The target is the MarR family 2-MHQ and catechol resistance regulon transcriptional repressor.

Target sequence: MRSEETQAETTGGEKITAAKLWLVLARASASVGTFIERSMGLKGFCLTDFMILEALLHKGPMTISAIGEKVLLASASMTSAIDRLEERKLVHRSLSAEDRRVRLVDLTCDGRRFIEDLFAQHVDDLENISTGISQEERKVLYVALKKIGFAAQAATPPLPGHGGKVT

Starting nanobody, numbered sequentially along the chain: DVQLVESGGGLVQAGGSLRLSCAASGFTFRDFEEYWGRQAPGKGREWVSDILIDTNSTYYASSVKGRFTISRDNAKNTLYLQMNNLKPEDTALYYCVKDLGLYPGSLDVWGQGTQVTVSS

Here is the predicted structure of the unmutated complex.
């Protein structure tokens, strides 16, 4: 009887509430996330492995802790992941020439070639599950998701900070 | 390492025009999109316009569509924003972003921004 009555009176104008949109977005994100993890698992990698290799590809050699910051992973989990990638000869560790207490991680030549190929295959995998979404639908979705994402950022209260106030 | 430097901001009267530039230096393996955002004083960040590198498709926020034009010069590795018919509500720090990775994280590269001030 409230706003629902007004909106329900339009033919083909059924209301899709923000809450319903959020539910569908969250379900789609979870399903695509599962697809990504399994697709990489069939190739012998997890998403974390991909993110580590991608970070090294874009940023070059860096410490384990710096990689962890880029991929938002705790240092202990990072060591284990780097060990797996090194065992596969995709990365290597070395001591920094400037400070021998510092260990740097970098892609091997094989590792660089591997991540470039894996990146291309992963893009193709995403396209394969998206064939049912027309270019017109993709354009509408792209703009809508940008709007929602930026609106959420703008509405999120800042973390408590040092704005010169004492509480 | 990729670095982004914006330029072209300044003070302009309402109805005027400015052209912003974002010069990129360094090598990237792949870019998916480049975009302009803005942040007015005391407000959150707002998406303005982007361009998809692979297709050259362009997209605009409704507040700027028809007035702003995004473009790219691949030879100079420079992103542009032509801003026409400027309004006081366009006053903000304008910044460019390159998305380097497929997944959320700290792989995006941000410029420091260039100030645009539109007087009434």
């Amino acid at each position: 009887m409230r706003s629902e009555e007004t909106q329900a009176e339009t033919t083909g104008g059924e209301k899709i509430t923000a809450a319903k949109l959020w539910l569908v977005l969250a379900r789609a994100s979870a399903s695509v996330g599962t697809f990504i993890e399994r697709s990489m698992g069939l190739k012998g990698f997890c998403l974390t492995d991909f993110m580590i290799l991608e970070a090294l590809l874009h940023k070059g050699p860096m410490t384990i802790s710096a990689i962890g910051e880029k991929v938002l992973l705790a240092s202990a989990s990072m060591t284990s992941a780097i060990d797996r990638l090194e065992e596969r000869k995709l990365v290597h560790r070395s001591l920094s020439a400037e400070d021998r207490r510092v260990r740097l991680v970098d892609l091997t030549c094989d590792g660089r070639r591997f991540i470039e190929d894996l990146f291309a295959q992963h893009v193709d995998d995403l396209e394969n599950i998206s064939t049912g979404i027309s270019q017109e639908e993709r354009k509408v979705l792209y703009v809508a998701l940008k709007k929602i994402g930026f609106a959420a950022q703008a509405a999120t209260p800042p973390l408590p900070g040092h704005g010169g106030k004492v509480t | 390492d990729v670095q982004l430097v914006e330029s072209g901001g300044g003070l302009v009267q309402a109805g005027g025009s400015l052209r912003l530039s974002c010069a990129a230096s360094g090598f990237t393996f792949r870019d998916f999109e480049e975009y302009w955002g803005r942040q007015a004083p005391g407000k959150g960040r707002e998406w303005v316009s982007d361009i998809l590198i692979d297709t050259n498709s362009t997209y605009y926020a409704s507040s700027v569509k028809g007035r702003f034009t995004i473009s790219r010069d691949n030879a100079k590795n420079t992103l542009y924003l032509q801003m026409n018919n400027l309004k006081p509500e366009d006053t903000a720090l304008y910044y460019c972003v390159k998305d380097l990775g497929l997944y959320p994280g700290s792989l995006d590269v941000w410029g420091q921004g260039t100030q645009v001030t539109v007087s009434s």

All structures and binding effects here are computed, and would need experiments to confirm them.

The first design makes the binder edits F29M and Y35H in CDR1. F29 rests against target L57, H58, E116 and F119, and Y35 against target F150. Predicted target engagement is reduced relative to the start, which remains the running best. The variant has no reliable pose, so the loss of aromatic packing is only a plausible cause.

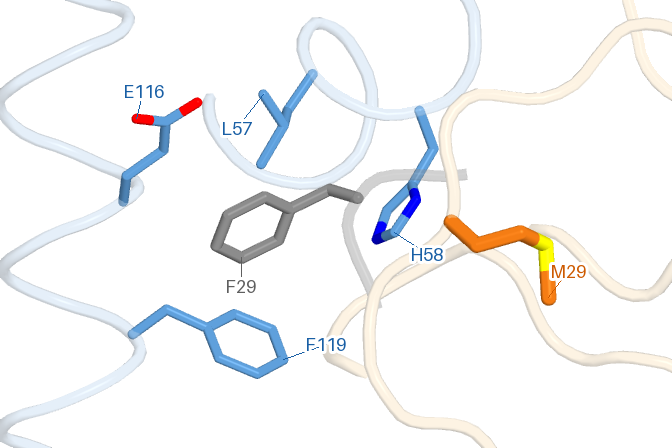
F29M laid onto the earlier pose, with the old side chain gray, the new one orange, and target L57, H58, E116 and F119 blue. Dashes in these pictures mark polar contacts in a single prediction; a bond that most other predictions lack is treated as absent in the text.

The next design combines R30K and F32V in CDR1 with G105S in CDR3. R30 and F32 both lie against target F119, while G105 grazes target K70. Predicted binding is essentially unchanged, and the edits are dropped. K30 still meets F119, S105 still grazes K70, and V32 has no steady contact, suggesting that the ring at binder position 32 is dispensable.

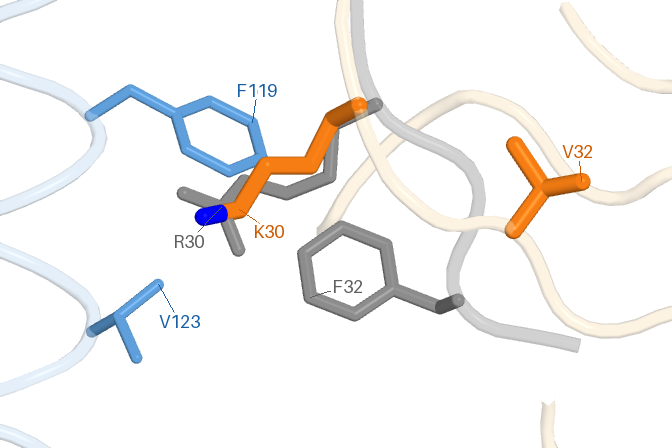
R30K and F32V beside target F119 and V123.

F29N in CDR1 comes with Y103N, S106E and L107E in CDR3. F29 covers the target patch around L57. Y103 nestles among target I36, L47, F50 and H122, hydrogen bonding to the histidine. S106 brushes target K59, E69 and K70, and L107 leans on target E54, A55 and K59. When modelled, the edits hurt binding badly and are discarded. No dependable pose emerges, but replacing three large, mostly nonpolar side chains with polar ones probably sacrifices much buried surface.

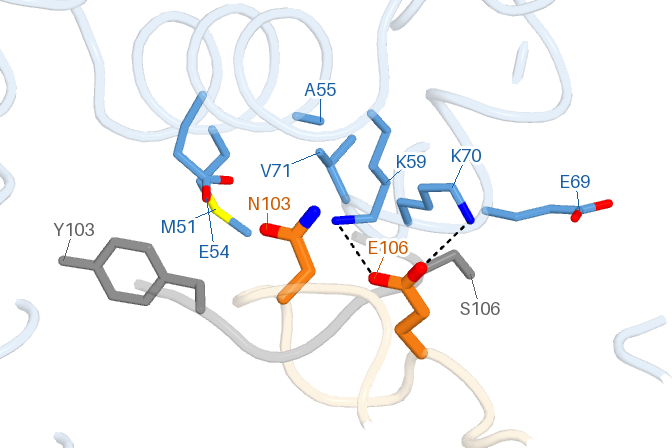
Y103N and S106E with target M51, E54, A55, K59, E69, K70 and V71.

Another design pairs R30V in CDR1 with G101L in CDR3. R30 contacts target F119, and G101 lightly touches target E54 and H58. The pair is predicted to disfavor binding, so the start stands. The model cannot place this variant with confidence. Leucine may crowd a turn that suits glycine, though the loss of arginine could also matter.

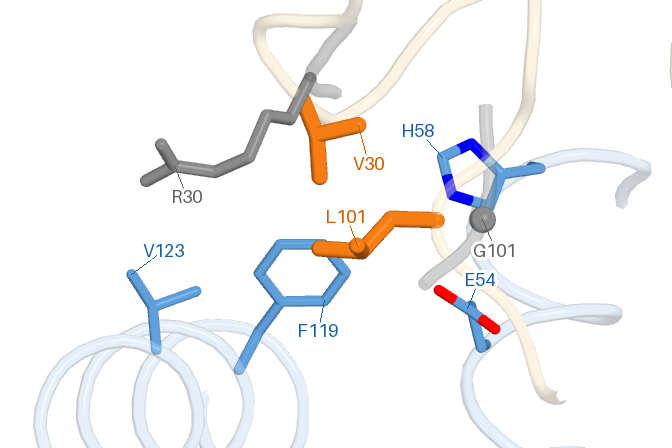
R30V and G101L laid onto the earlier pose, near target E54, H58, F119 and V123.

F32Y and E33W in CDR1 are joined by D50F in CDR2. F32 meets target F119, while E33 and D50 each hydrogen bond to target Y142 and form a salt bridge with target K146. Computed engagement falls below the running best, and the edits are set aside. The pose is uncertain, but bulky rings in place of both acids would plausibly leave K146 without a charge partner.

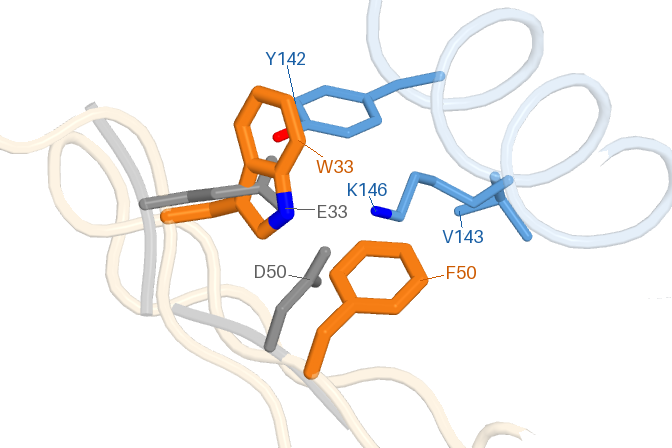
D50F and E33W with target Y142, V143 and K146.

The following design carries E33D in CDR1 and P104Y in CDR3. E33 bonds to target Y142 and K146, and P104 just reaches target M51. The prediction shows no real change in binding, and neither edit is kept. The shorter D33 retains the Y142 hydrogen bond but loses the salt bridge, while Y104 settles against target L47 and M51. A gain may offset a loss, or both may be unimportant.

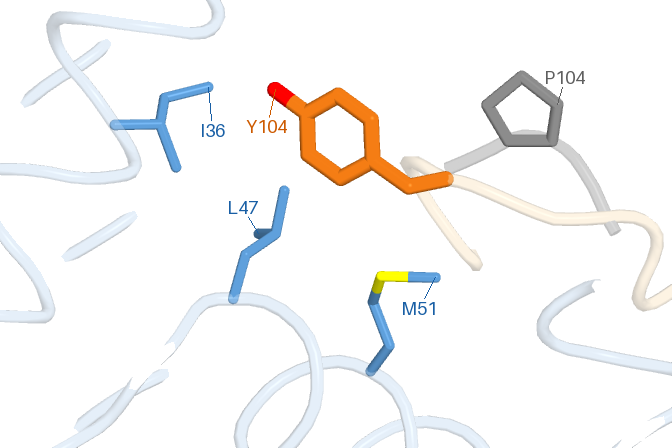
P104Y beside target I36, L47 and M51.

Y59N in CDR2 is paired with L102V in CDR3. Y59 lies across target K139, Y142 and V143. L102 fits against target F50, F119, H122 and V123, with its backbone hydrogen bonded to target E54. In the computed evaluation the pair hurts binding and is dropped. There is no trustworthy pose, but both replacements are shorter and probably cover less of the target.

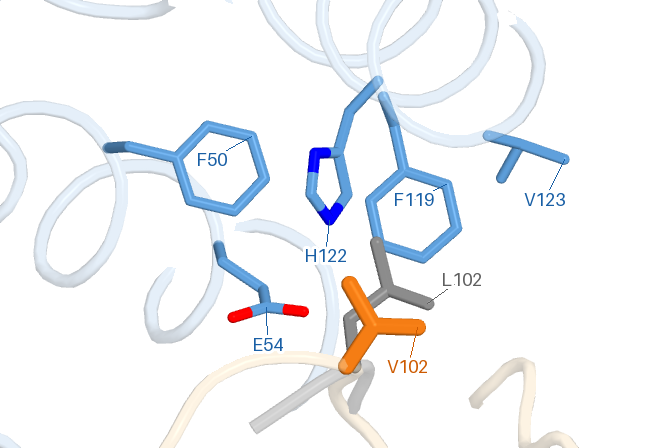
L102V with target F50, E54, F119, H122 and V123.

R30K returns, now with Y103D and G105R in CDR3. R30 touches target F119, Y103 occupies the pocket around target F50, and G105 skims target K70. The combination is expected to disfavor binding strongly and is not kept. It yields no settled pose. Since R30K is tolerated in an earlier design, suspicion falls on the CDR3 edits: aspartate would bring charge into a largely nonpolar pocket, and arginine might repel K70.

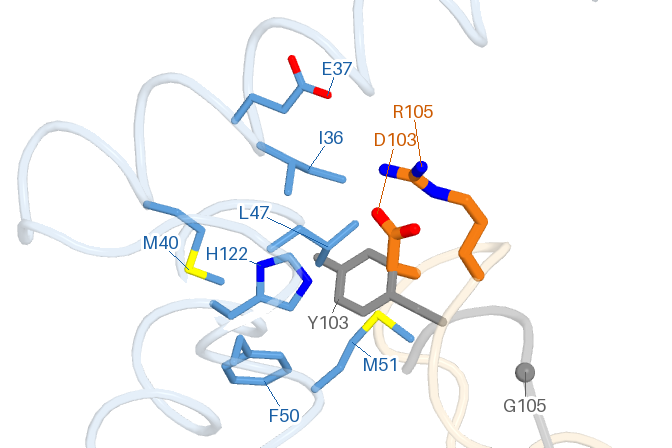
Y103D and G105R with target I36, E37, M40, L47, F50, M51 and H122.

The next design makes F29Y and E33V in CDR1. F29 sits on target L57, H58, E116 and F119, and E33 bonds to target Y142 and K146. Predicted engagement improves, making this the running best. Y29 keeps those neighbors except F119, while V33 gives up both bonds and only grazes Y142. The contacts do not explain the gain, but they suggest that the acid at position 33 is unnecessary while binder D50 remains.

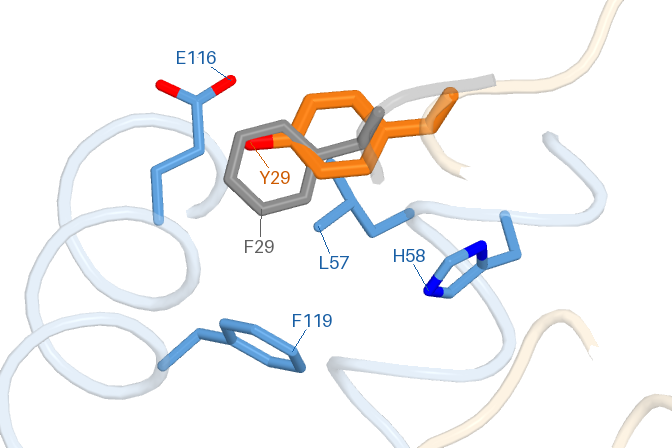
F29Y with target L57, H58, E116 and F119.

From that design come Y29F and V33P in CDR1 and D108Y in CDR3. Y29 rests on target L57, H58 and E116, V33 brushes target Y142, and D108 has no stable target contact. The computed change is a large decrease in binding, and the running best stays. No reliable pose is found. Phenylalanine at 29 supports an interface in the start, so backbone strain from P33 or the bulk of Y108 seems the likelier cause.

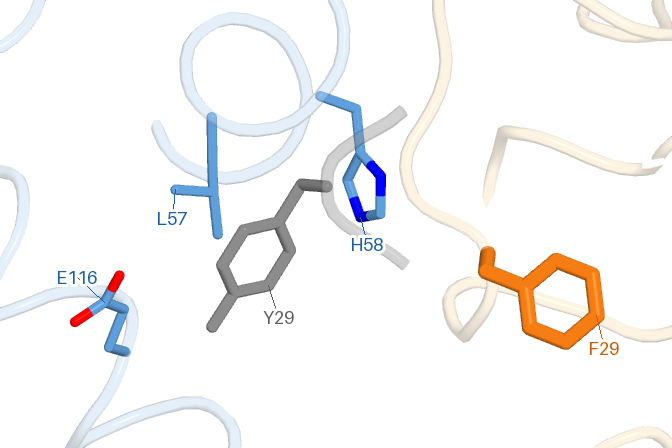
Y29F laid onto the earlier pose, beside target L57, H58 and E116.

V33A in CDR1 accompanies P104A, G105W and S106G in CDR3. V33 grazes target Y142, P104 has no steady contact in the running best, and G105 and S106 skim target K70. Modelled together, the edits help binding, and all are carried forward. A104 meets target M51, and the backbones of A104 and binder Y103 gain hydrogen bonds to target E54. Binder R30 also forms a salt bridge with E54, while binder L102 loses target H122. A33, W105 and G106 make only glancing contact. Removing proline frees a backbone NH and may let the loop settle around E54, although no edit is isolated.

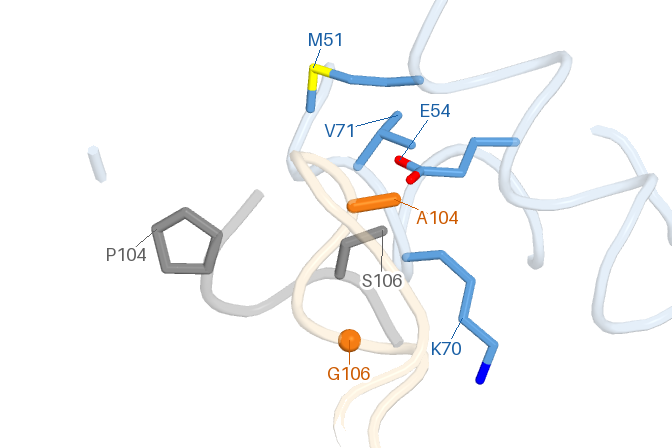
S106G and P104A with target M51, E54, K70 and V71.

Y29S is then paired with A104P, which restores the CDR3 proline. Y29 lies against target L57, H58 and E116, while A104 touches target M51 and bonds to target E54. The pair strongly disfavors predicted binding and is rejected. S29 offers only a hydrogen bond to H58, and P104 loses steady contact. Salt bridges from binder R30 to E54 and binder D1 to target K59 also vanish. New contacts elsewhere, including binder W105 on M51, apparently cannot make up for the missing ring and bonds.

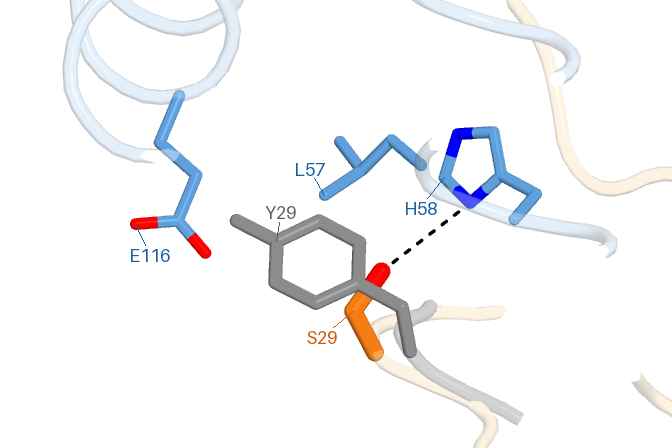
Y29S with target L57, H58 and E116.

Another design combines D31P in CDR1 with L107V in CDR3. D31 has no lasting target contact, while L107 lies against target E54, A55, H58, K59 and K70. Modelled engagement rises, and this becomes the running best. V107 gives up E54, keeps the others and adds a backbone hydrogen bond to K59. Binder A104 now nestles against E54 and A55, and binder Y29 hydrogen bonds to target E116, though binder R30 loses its E54 salt bridge and target F119. The smaller valine may let CDR3 sit closer, while proline may stiffen CDR1.

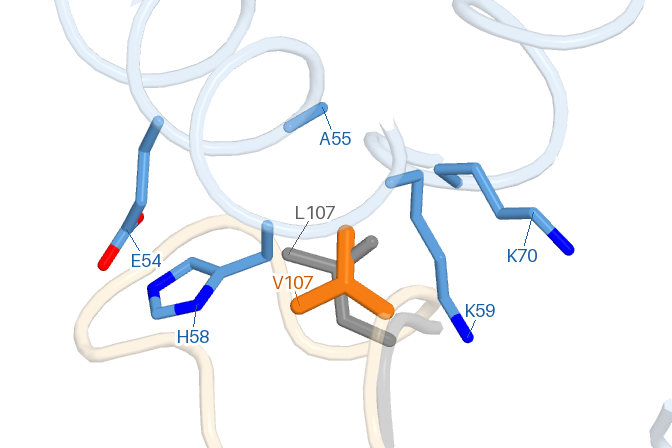
L107V with target E54, A55, H58, K59 and K70.

Y29I, D50I and D108P alter one residue in each CDR. Y29 contacts target L57 and hydrogen bonds to target E116, D50 bonds to target Y142 and K146, and D108 brushes target K59. Expected binding decreases sharply, and the edits are dropped. Without a dependable pose the cause is uncertain, but isoleucine can make none of those side-chain bonds, and proline may distort CDR3.

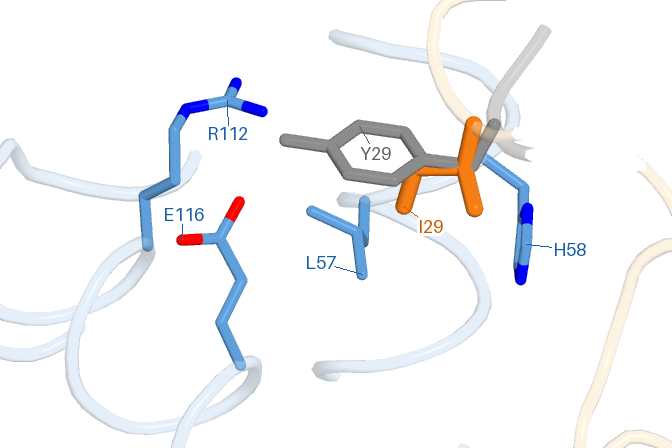
Y29I laid onto the earlier pose, near target L57, H58, R112 and E116.

F32L and A33V in CDR1 come with D99E in CDR3. F32 leans on target F119, A33 grazes target Y142, and D99 has no steady target partner. In the computed evaluation the edits help binding, and they are kept. L32 and V33 preserve those contacts, and the longer E99 just reaches target K146. Binder D50 now also presses against K146, and binder Y29 regains target H58. Negative charge closer to the lysine may contribute, as may a subtle resettling of CDR1.

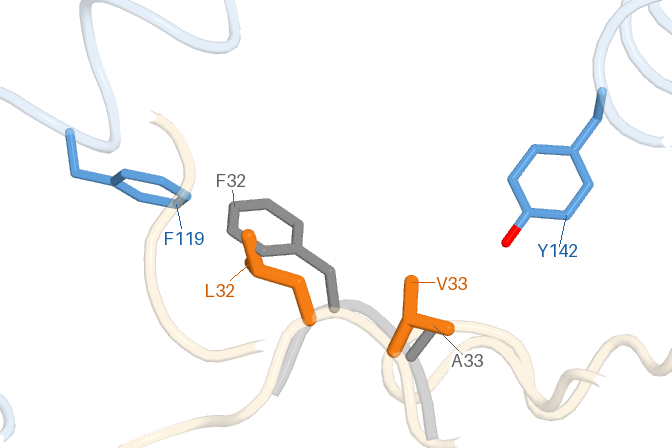
F32L and A33V with target F119 and Y142.

This design is the best overall and is predicted to bind far better than the start. It carries F29Y, D31P, F32L, E33V, D99E, P104A, G105W, S106G and L107V.

Final sequence: DVQLVESGGGLVQAGGSLRLSCAASGFTYRPLVEYWGRQAPGKGREWVSDILIDTNSTYYASSVKGRFTISRDNAKNTLYLQMNNLKPEDTALYYCVKELGLYAWGVDVWGQGTQVTVSS

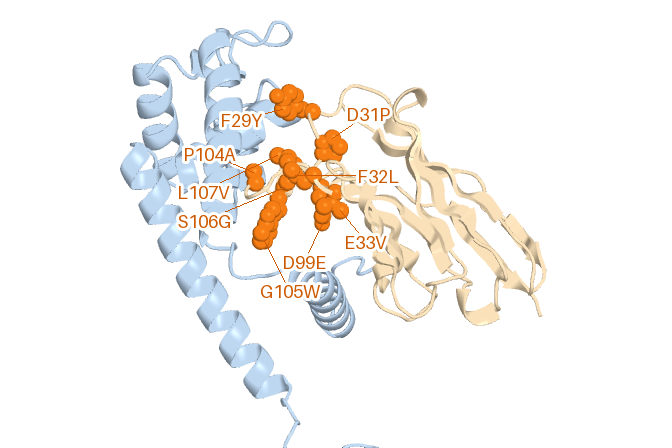
The final complex, with the target pale blue, the binder pale orange and side chains that differ from the start as orange spheres.

The predictions favor a CDR3 that combines nonpolar packing with backbone hydrogen bonds, though every design changes several residues, so individual preferences are inferred. Binder Y103 fills the target pocket of I36, L47, F50, M51 and H122, and binder L102 covers target F119. Small residues follow in the favored loop: alanine at 104, glycine at 106 and valine at 107. The binder backbone bonds to target H58 from position 100, E54 from 102 through 104, K70 from 106 and K59 from 107.

Outside CDR3, the predictions favor tyrosine at binder position 29 against target L57, H58 and E116, and an acid at 50 facing target Y142 and K146. Binder Y35, W47, L52 and Y59 supply aromatic and aliphatic cover for the target helix from K139 to F150. Binder positions 32 and 33 are more forgiving, with leucine and valine in the best design.

The edits to avoid, judging from combinations predicted to bind worse, are small polar or charged replacements for Y103, nonaromatic residues at 29, hydrophobic replacements for D50, shortening Y59 and L102 together, and proline at 33, 104 or 108.